# Fitting a minibinder around a glycine on a DUF732 protein

A glycine sits on the exposed face of a helix in the DUF732 domain-containing protein from Mycolicibacter engbaekii. Having no side chain, it leaves room among its larger neighbours for another protein to come close. Here that protein is a three-helix minibinder of 72 residues. All the structures and effects that follow are predictions, with no binding measurements behind them.

Target: MDPGYCGARQDPLDCVPYVGPTPPPPNRAEAAYLNNVRGHYPGDDATLLKIGRGTCIMLRGGTSTDYVVHDVAAHMKITAAAADQVVDAAIANICPELTVGADGVARPGR

Starting binder: MASSDFVEWIVKNLVENFFKETGIEPSSEDREEFFEFLYEIIERAIENGKPFTVREFLRIWEKFQKKKKKKA

Backbone model:
């Protein structure tokens, strides 16, 4: 899995990370996340997986946990408290390197 | 339930945070063009389960800027 850079010969807009013929199945971390959320919150496995992956993408990009919880709650049509638990599950399993600071922003820890 | 709305919210927030953190003040046109440019990248990252890092974000912005200058 090489970086998304395609070199000088190609249009950078065509440089997308790995694009396989089918979406990859959940890895062990993603499967653990699914075990924690499946049956407890609305959505099939594919939907819940997208939520977990998107949560970690937002958090790694510097998004505050409050915004992520709001986004998840609105999209899944669940309470903020329930969305907080979904986000917590995503952090604990998919992006455990992140630590939420006093300002509510998740950063790589110690 | 997880649809284009979810990806749109992610991209909107990432773009806003990127400009806020870097202090870059793009024109409304550049902001919209960067949003569209980033949307496909993030959508595929979510579908493929690929992590997306701040370093990749900066690289994408730099490539976007070069493409605009080359066109001008």
């Amino acid at each position: 899995m090489d970086p998304g850079y395609c070199g000088a010969r190609q249009d950078p807009l065509d440089c997308v990370p790995y694009v396989g013929p089918t979406p990859p199945p959940p890895n062990r971390a993603e499967a653990a996340y699914l075990n924690n959320v499946r049956g407890h919150y609305p959505g099939d496995d594919a939907t819940l997986l997208k939520i977990g992956r998107g949560t970690c993408i937002m958090l790694r990009g510097g998004t505050s946990t409050d915004y992520v919880v709001h986004d998840v709650a609105a999209h899944m049509k669940i309470t903020a408290a329930a969305a907080d638990q979904v986000v917590d599950a995503a952090i604990a399993n998919i992006c455990p390197e992140l630590t939420v600071g006093a300002d509510g922003v998740a950063r790589p820890g110690r | 339930m997880a649809s284009s709305d979810f990806v749109e919210w992610i991209v909107k927030n990432l773009v806003e945070n990127f400009f806020k953190e870097t202090g870059i003040e793009p024109s409304s046109e550049d902001r919209e063009e960067f949003f569209e440019f980033l949307y496909e990248i993030i959508e595929r990252a979510i579908e493929n389960g690929k992590p997306f890092t701040v370093r990749e974000f900066l690289r994408i912005w730099e490539k976007f800027q070069k493409k605009k200058k080359k066109k001008a």

The glycine is target G54, flanked by hydrophobic I57 and M58. Binder F6, I10 and I46 cover this patch, while binder N13 and N17 hydrogen-bond to target T63. Mutations always refer to the binder, and each variant is compared with its parent, the best design so far.

## Around target T63 and P12

The combination of N13→Q, A45→L and F52→L is predicted to be strongly deleterious. In the parent, N13 lies against target T63 and Y67, F52 rests on target I57, and A45 grazes that same isoleucine. The variant cannot be placed reliably on the target, so the cause stays open.

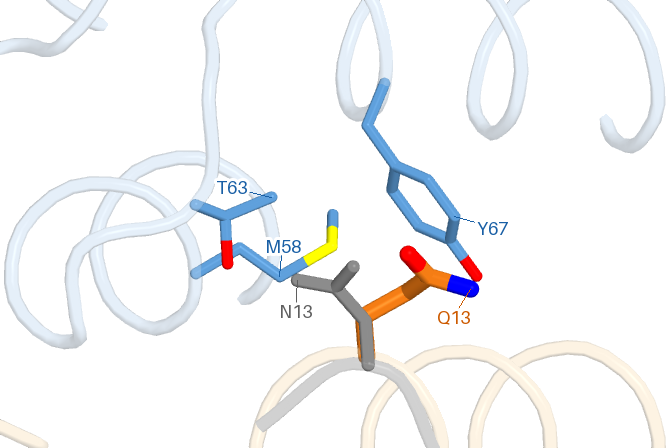
N13→Q overlaid on the parent's pose, with the old side chain gray, the new one orange and target M58, T63 and Y67 blue. Here and below, any dashes link polar atoms that lie close in one sampled model; the discussion ignores those that don't recur across predictions.

With M1→Y, N13→W, K63→A and K67→H, computed binding goes down, and again no dependable pose emerges. Of the replaced residues, only N13 has a real hold on the target. Tryptophan may be too bulky for its polar spot beside target T63.

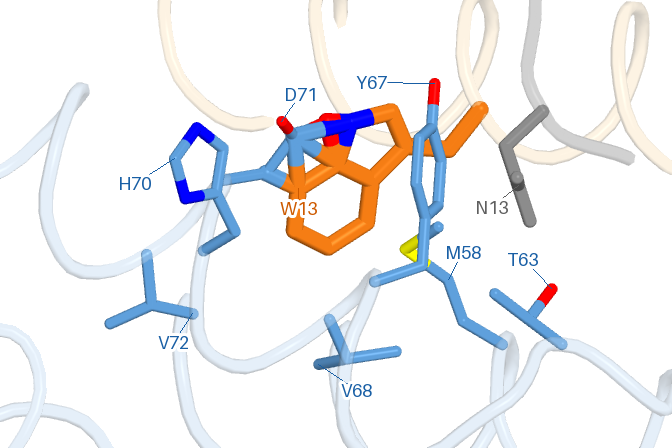
N13→W with target M58, T63, Y67 and D71.

Together, E56→D and K63→F are predicted to stabilize the complex. Binder position 56 makes no lasting contact either way, but F63 reaches target Q10, D11 and P12, where lysine had no steady hold. Aromatic rings pack well against proline, a plausible source of the gain. Binder F37 and E40 also settle on target P12 and L13, and binder F6 reaches target V72. This variant becomes the parent.

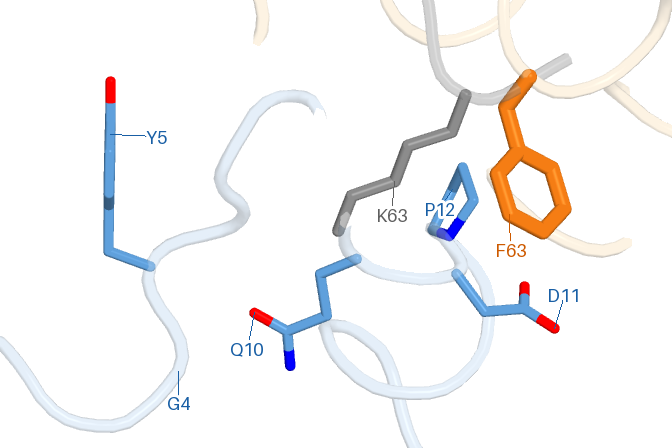
K63→F with target Q10, D11 and P12.

## The glycine patch and its borders

Computed binding drops sharply with I10→F, T53→S and R59→Q, and the variant has no trustworthy pose. The parent's I10 fits against target G54 and M58, whereas its T53 and R59 only skim the surface. A phenyl ring at position 10 may crowd the closely packed helices.

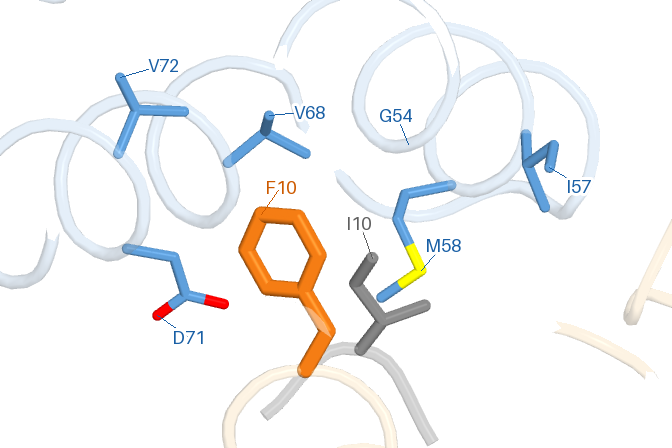
I10→F with target G54, I57 and M58.

L14→I, R44→Q and A45→V are predicted to be deleterious. Binder residue 14 moves from target G61 to I57, and Q44 gives up the arginine's packing on target V16 and Y18. The recently gained contacts of binder F6, F37 and E40 also go. A new salt bridge from binder E47 to target K50 apparently does not compensate.

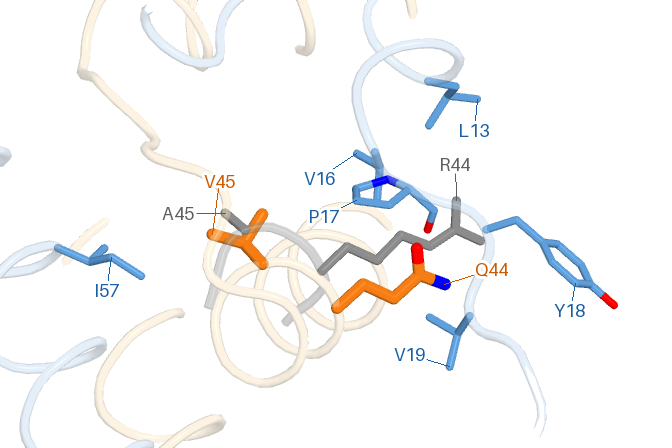
R44→Q and A45→V with target V16, Y18 and I57.

A variant carrying W9→I, E47→N, K50→V and I60→L is predicted to destabilize the complex. Binder residue 47 loses its backbone hydrogen bond to target R53, and binder residue 50 leaves target V16. Those losses may matter most, since I9 and L60 still reach target D71 and P12, respectively.

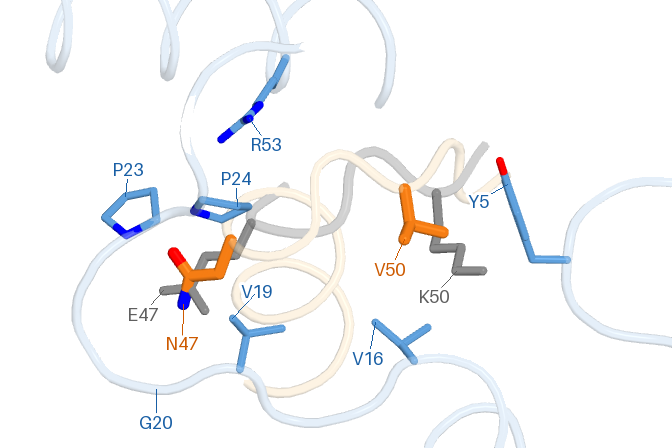
E47→N and K50→V with target V16, P23 and R53.

## Along binder helix 1

The pair S3→E and W9→I is predicted to be neutral. Binder residue 3 has no steady partner, and I9 keeps target D71 while trading A74 for H75. Binder N13 switches its hydrogen bond from target T63 to D71. The large tryptophan ring seems dispensable, but the parent stays as it is.

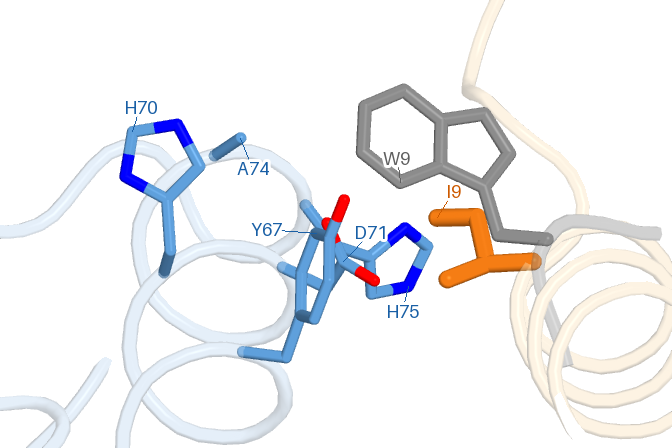
W9→I with target D71, A74 and H75.

N17→D with E40→L lowers computed binding. Binder residue 17 only brushes target T63 before and after, and L40 makes less contact with target L13 than glutamate did. A greasier side chain does not guarantee better packing, though these small changes explain the result only partly.

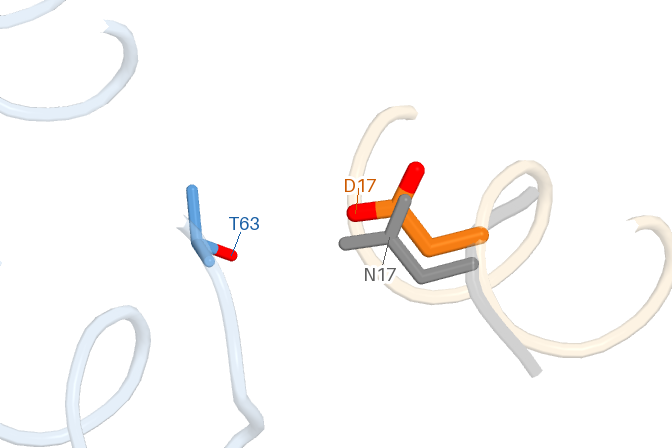
N17→D with target T63.

I10→V, L14→V, P51→K and F52→I raise computed binding. The smaller V10 keeps target G54 and M58 and adds I57, while V14 withdraws from target G61. Binder N13 now packs against target M58 and bonds to D71 instead of T63, and binder N17 reaches target G62. Trimming these side chains may let helix 1 seat better, even though K51 puts a positive charge near target R60. All four mutations are carried forward.

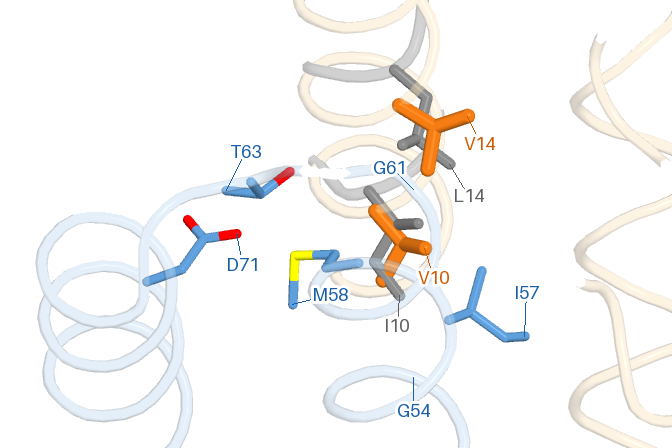
I10→V and L14→V with target G54, I57, M58 and G61.

D5→N, F6→Y and A45→W are predicted to destabilize the complex severely, leaving no reliable pose. The parent's F6 nestles among target K50, I51, G54, M58 and H75, where a tyrosine hydroxyl could be costly to bury. Tryptophan in place of the small A45 could equally be to blame.

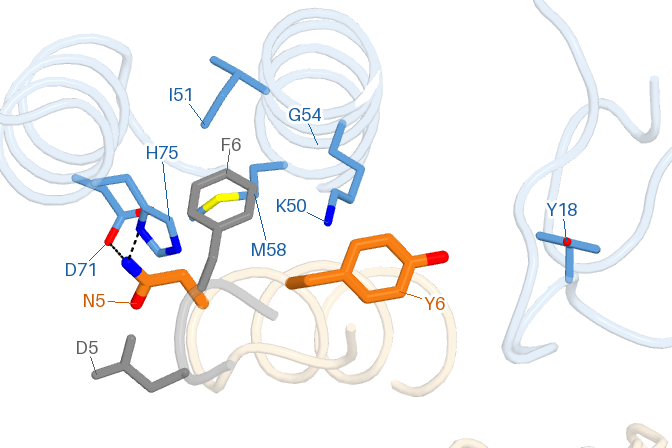
F6→Y and D5→N with target I51, G54, M58 and H75.

## Binder helix 2 and the proline-rich loop

Computed binding falls with A45→N and N48→H. The parent's N48 hydrogen-bonds to the backbone of target P17 and touches V19; histidine instead lies against target P24. N45 loses the alanine's light touch on target V16 and I57. Either change could be responsible.

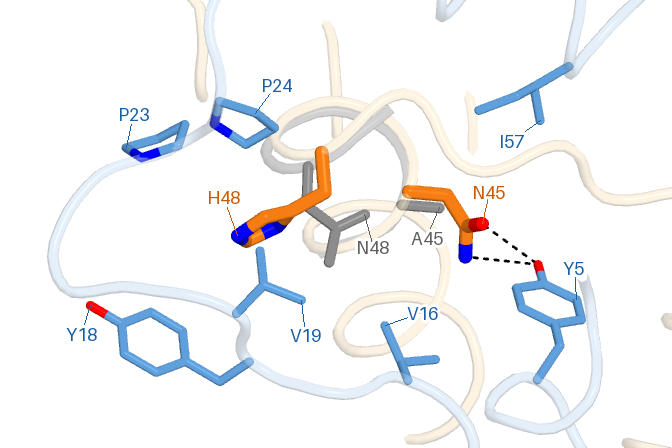
N48→H and A45→N with target V16, V19, P24 and I57.

S3→D, W9→I, A45→S and D56→N leave computed binding about where it was. D3 gains a hydrogen bond to target T47, N56 bonds to the backbone of target G4 and Y5, and binder K67 forms a salt bridge with target D11. Such polar contacts may only repay the cost of displacing water, and binder F37 also leaves target P12. The parent is retained.

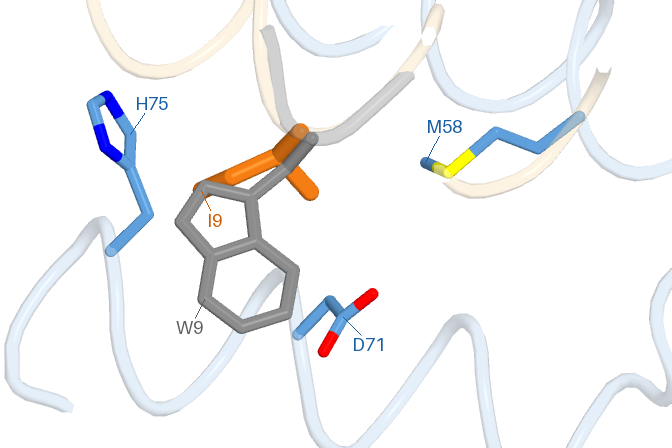
W9→I with target M58, D71 and H75.

The predicted effect of W9→I, R44→Y and K51→L is neutral, so none is kept. L51 removes the like-charge pairing with target R60, but Y44 loses the arginine's hold on target L13 and V16. The binder also shifts position, and gains and losses may simply cancel.

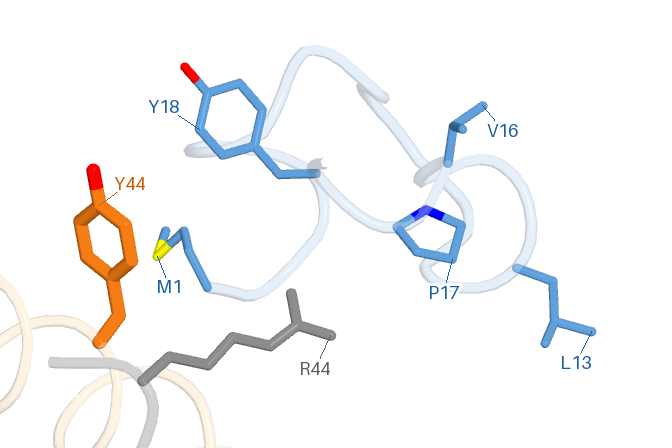
R44→Y with target L13, V16 and Y18.

N17→Q, E47→R and V54→A are predicted to be beneficial. R47 keeps the backbone hydrogen bond to target R53 and stretches along target V19 and P21, bonding to the backbone of G20 and P21. Arginine's reach and hydrogen-bond donors suit a loop's exposed carbonyls. It is the likeliest contributor, as Q17 loses a hydrogen bond to target T63 and A54 stays peripheral. This variant is the new parent.

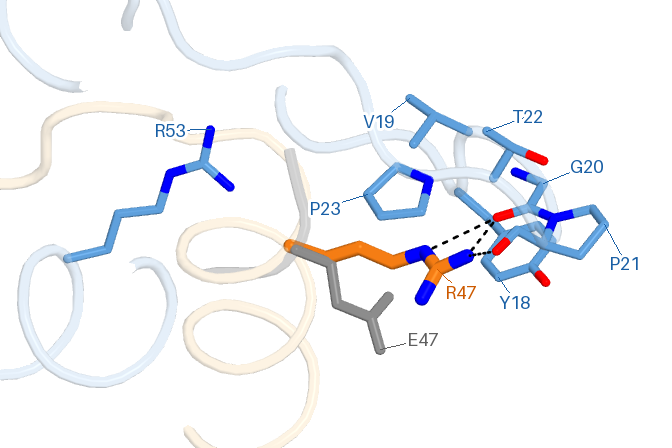
E47→R with target V19, G20, P21 and R53.

## The binder's aromatic contacts and their neighbours

With S3→F, F6→Y, F37→E and N48→K, computed binding falls steeply and the binder's placement becomes uncertain. The mutations alter the ring over target G54, put a charge where F37 meets target P12, and remove the asparagine bonded to target P17. Tyrosine at binder position 6 is again a suspect, though not tested alone.

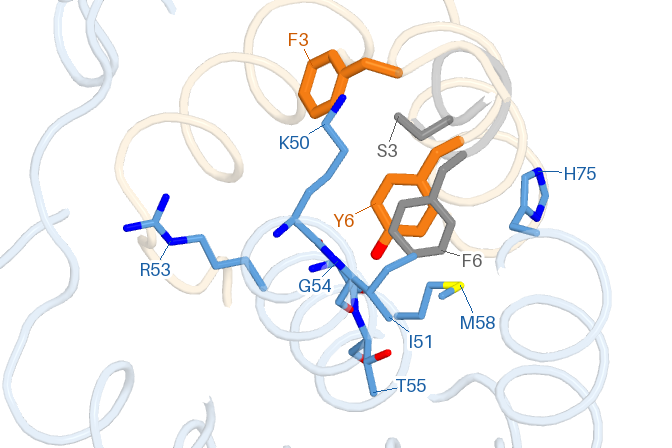
F6→Y and S3→F overlaid on the parent's pose, with target K50, G54, M58 and H75.

I41→T, R47→Q, R59→Y and F63→I are predicted to be highly deleterious. The parent's I41 and F63 both lean on target P12, and its R47 follows the loop around target P21. No convincing pose is available, but weakening both parts of the loop interface at once could account for the drop.

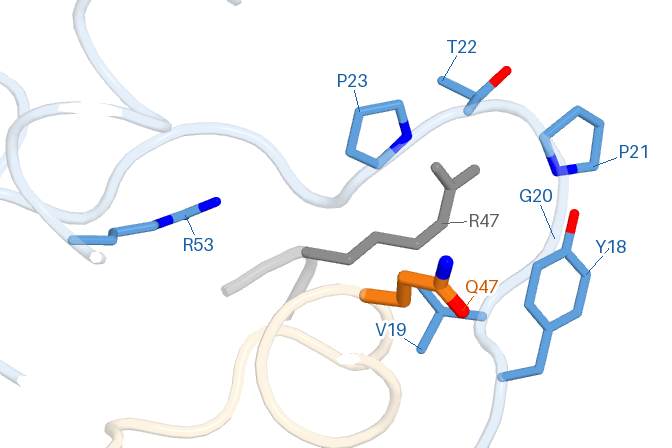
R47→Q overlaid on the parent's pose, with target V19, G20, P21 and R53.

Combining S3→E, R44→H and F63→R reduces computed binding. R63 forms a salt bridge with target D14 but abandons the ring's packing on target Q10, D11 and P12. H44 retains only target V16, the pose shifts, and binder N13 loses its bond to target D71. The charge pair seems a poor substitute for aromatic packing.

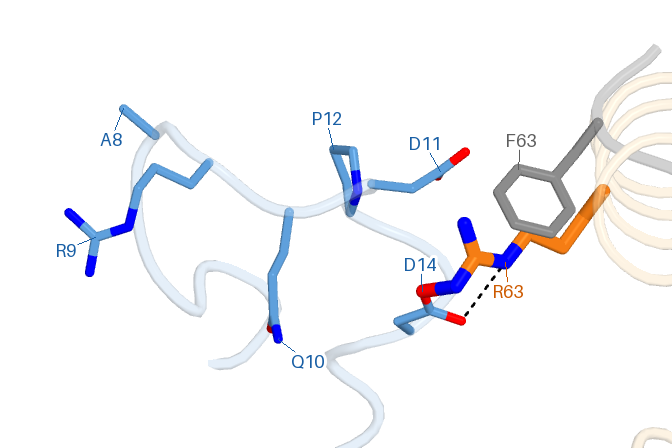
F63→R with target Q10, D11, P12 and D14.

E40→Q and F63→S are predicted to destabilize the complex greatly, and no credible pose results. Glutamine is close in shape to the glutamate that rests on target L13, whereas serine cannot cover target P12 as a ring does. That points toward the loss of F63, without proving it.

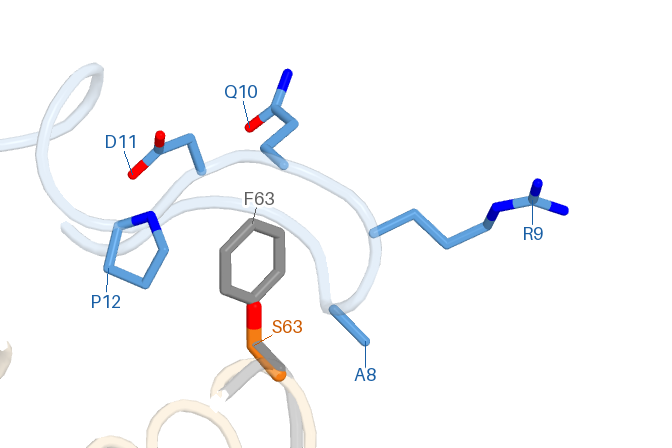
F63→S overlaid on the parent's pose, with target Q10, D11 and P12.

With W9→I, R44→H and I52→M, computed binding goes up. I9 touches target D71 as well as H75, and binder F6 regains target V72. However, H44 loses target L13 and a hydrogen bond to the backbone of V16, binder F37, E40 and I41 shed loop contacts, and M52 merely grazes target R60. The contacts do not clearly explain the gain. All three mutations are kept.

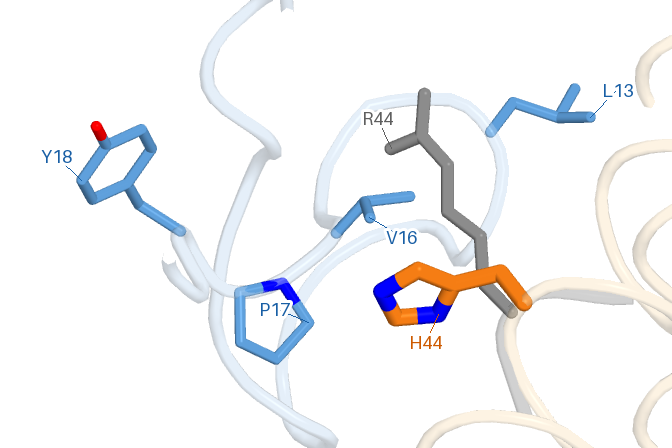
R44→H with target L13, V16, P17 and Y18.

## What this target wants from a binder

That last variant is the best overall, with predicted binding far better than the start. It carries W9→I, I10→V, L14→V, N17→Q, R44→H, E47→R, P51→K, F52→M (by way of isoleucine), V54→A, E56→D and K63→F.

Final binder: MASSDFVEIVVKNVVEQFFKETGIEPSSEDREEFFEFLYEIIEHAIRNGKKMTARDFLRIWEFFQKKKKKKA

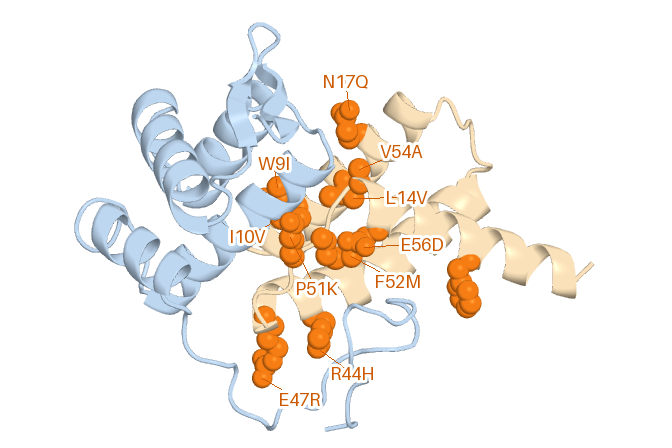
The final complex, with the target pale blue, the binder pale orange and side chains that differ from the start as orange spheres.

The predictions favor a snug hydrophobic cover over target G54 and its neighbours: phenylalanine at binder position 6, a compact branched residue such as valine at 10, and the unchanged isoleucine at 46. Beside it, they favor asparagine at binder position 13, able to hydrogen-bond to target T63 or D71.

Along the target's loop, they favor phenylalanine at binder position 63, which first meets target P12 and ends up on L13, alongside binder F37, I41 and I60. Arginine at binder position 47 suits the backbone around target P21. Binder positions 9 and 44 are more forgiving.

Because the mutations come in groups, each individual preference is an inference. With that caveat, the predictions argue against tyrosine at binder position 6, an aromatic ring at 10, larger residues at 13, anything bigger than alanine or serine at 45, and removal of the ring at 63. They also discourage trading established packing for a new salt bridge.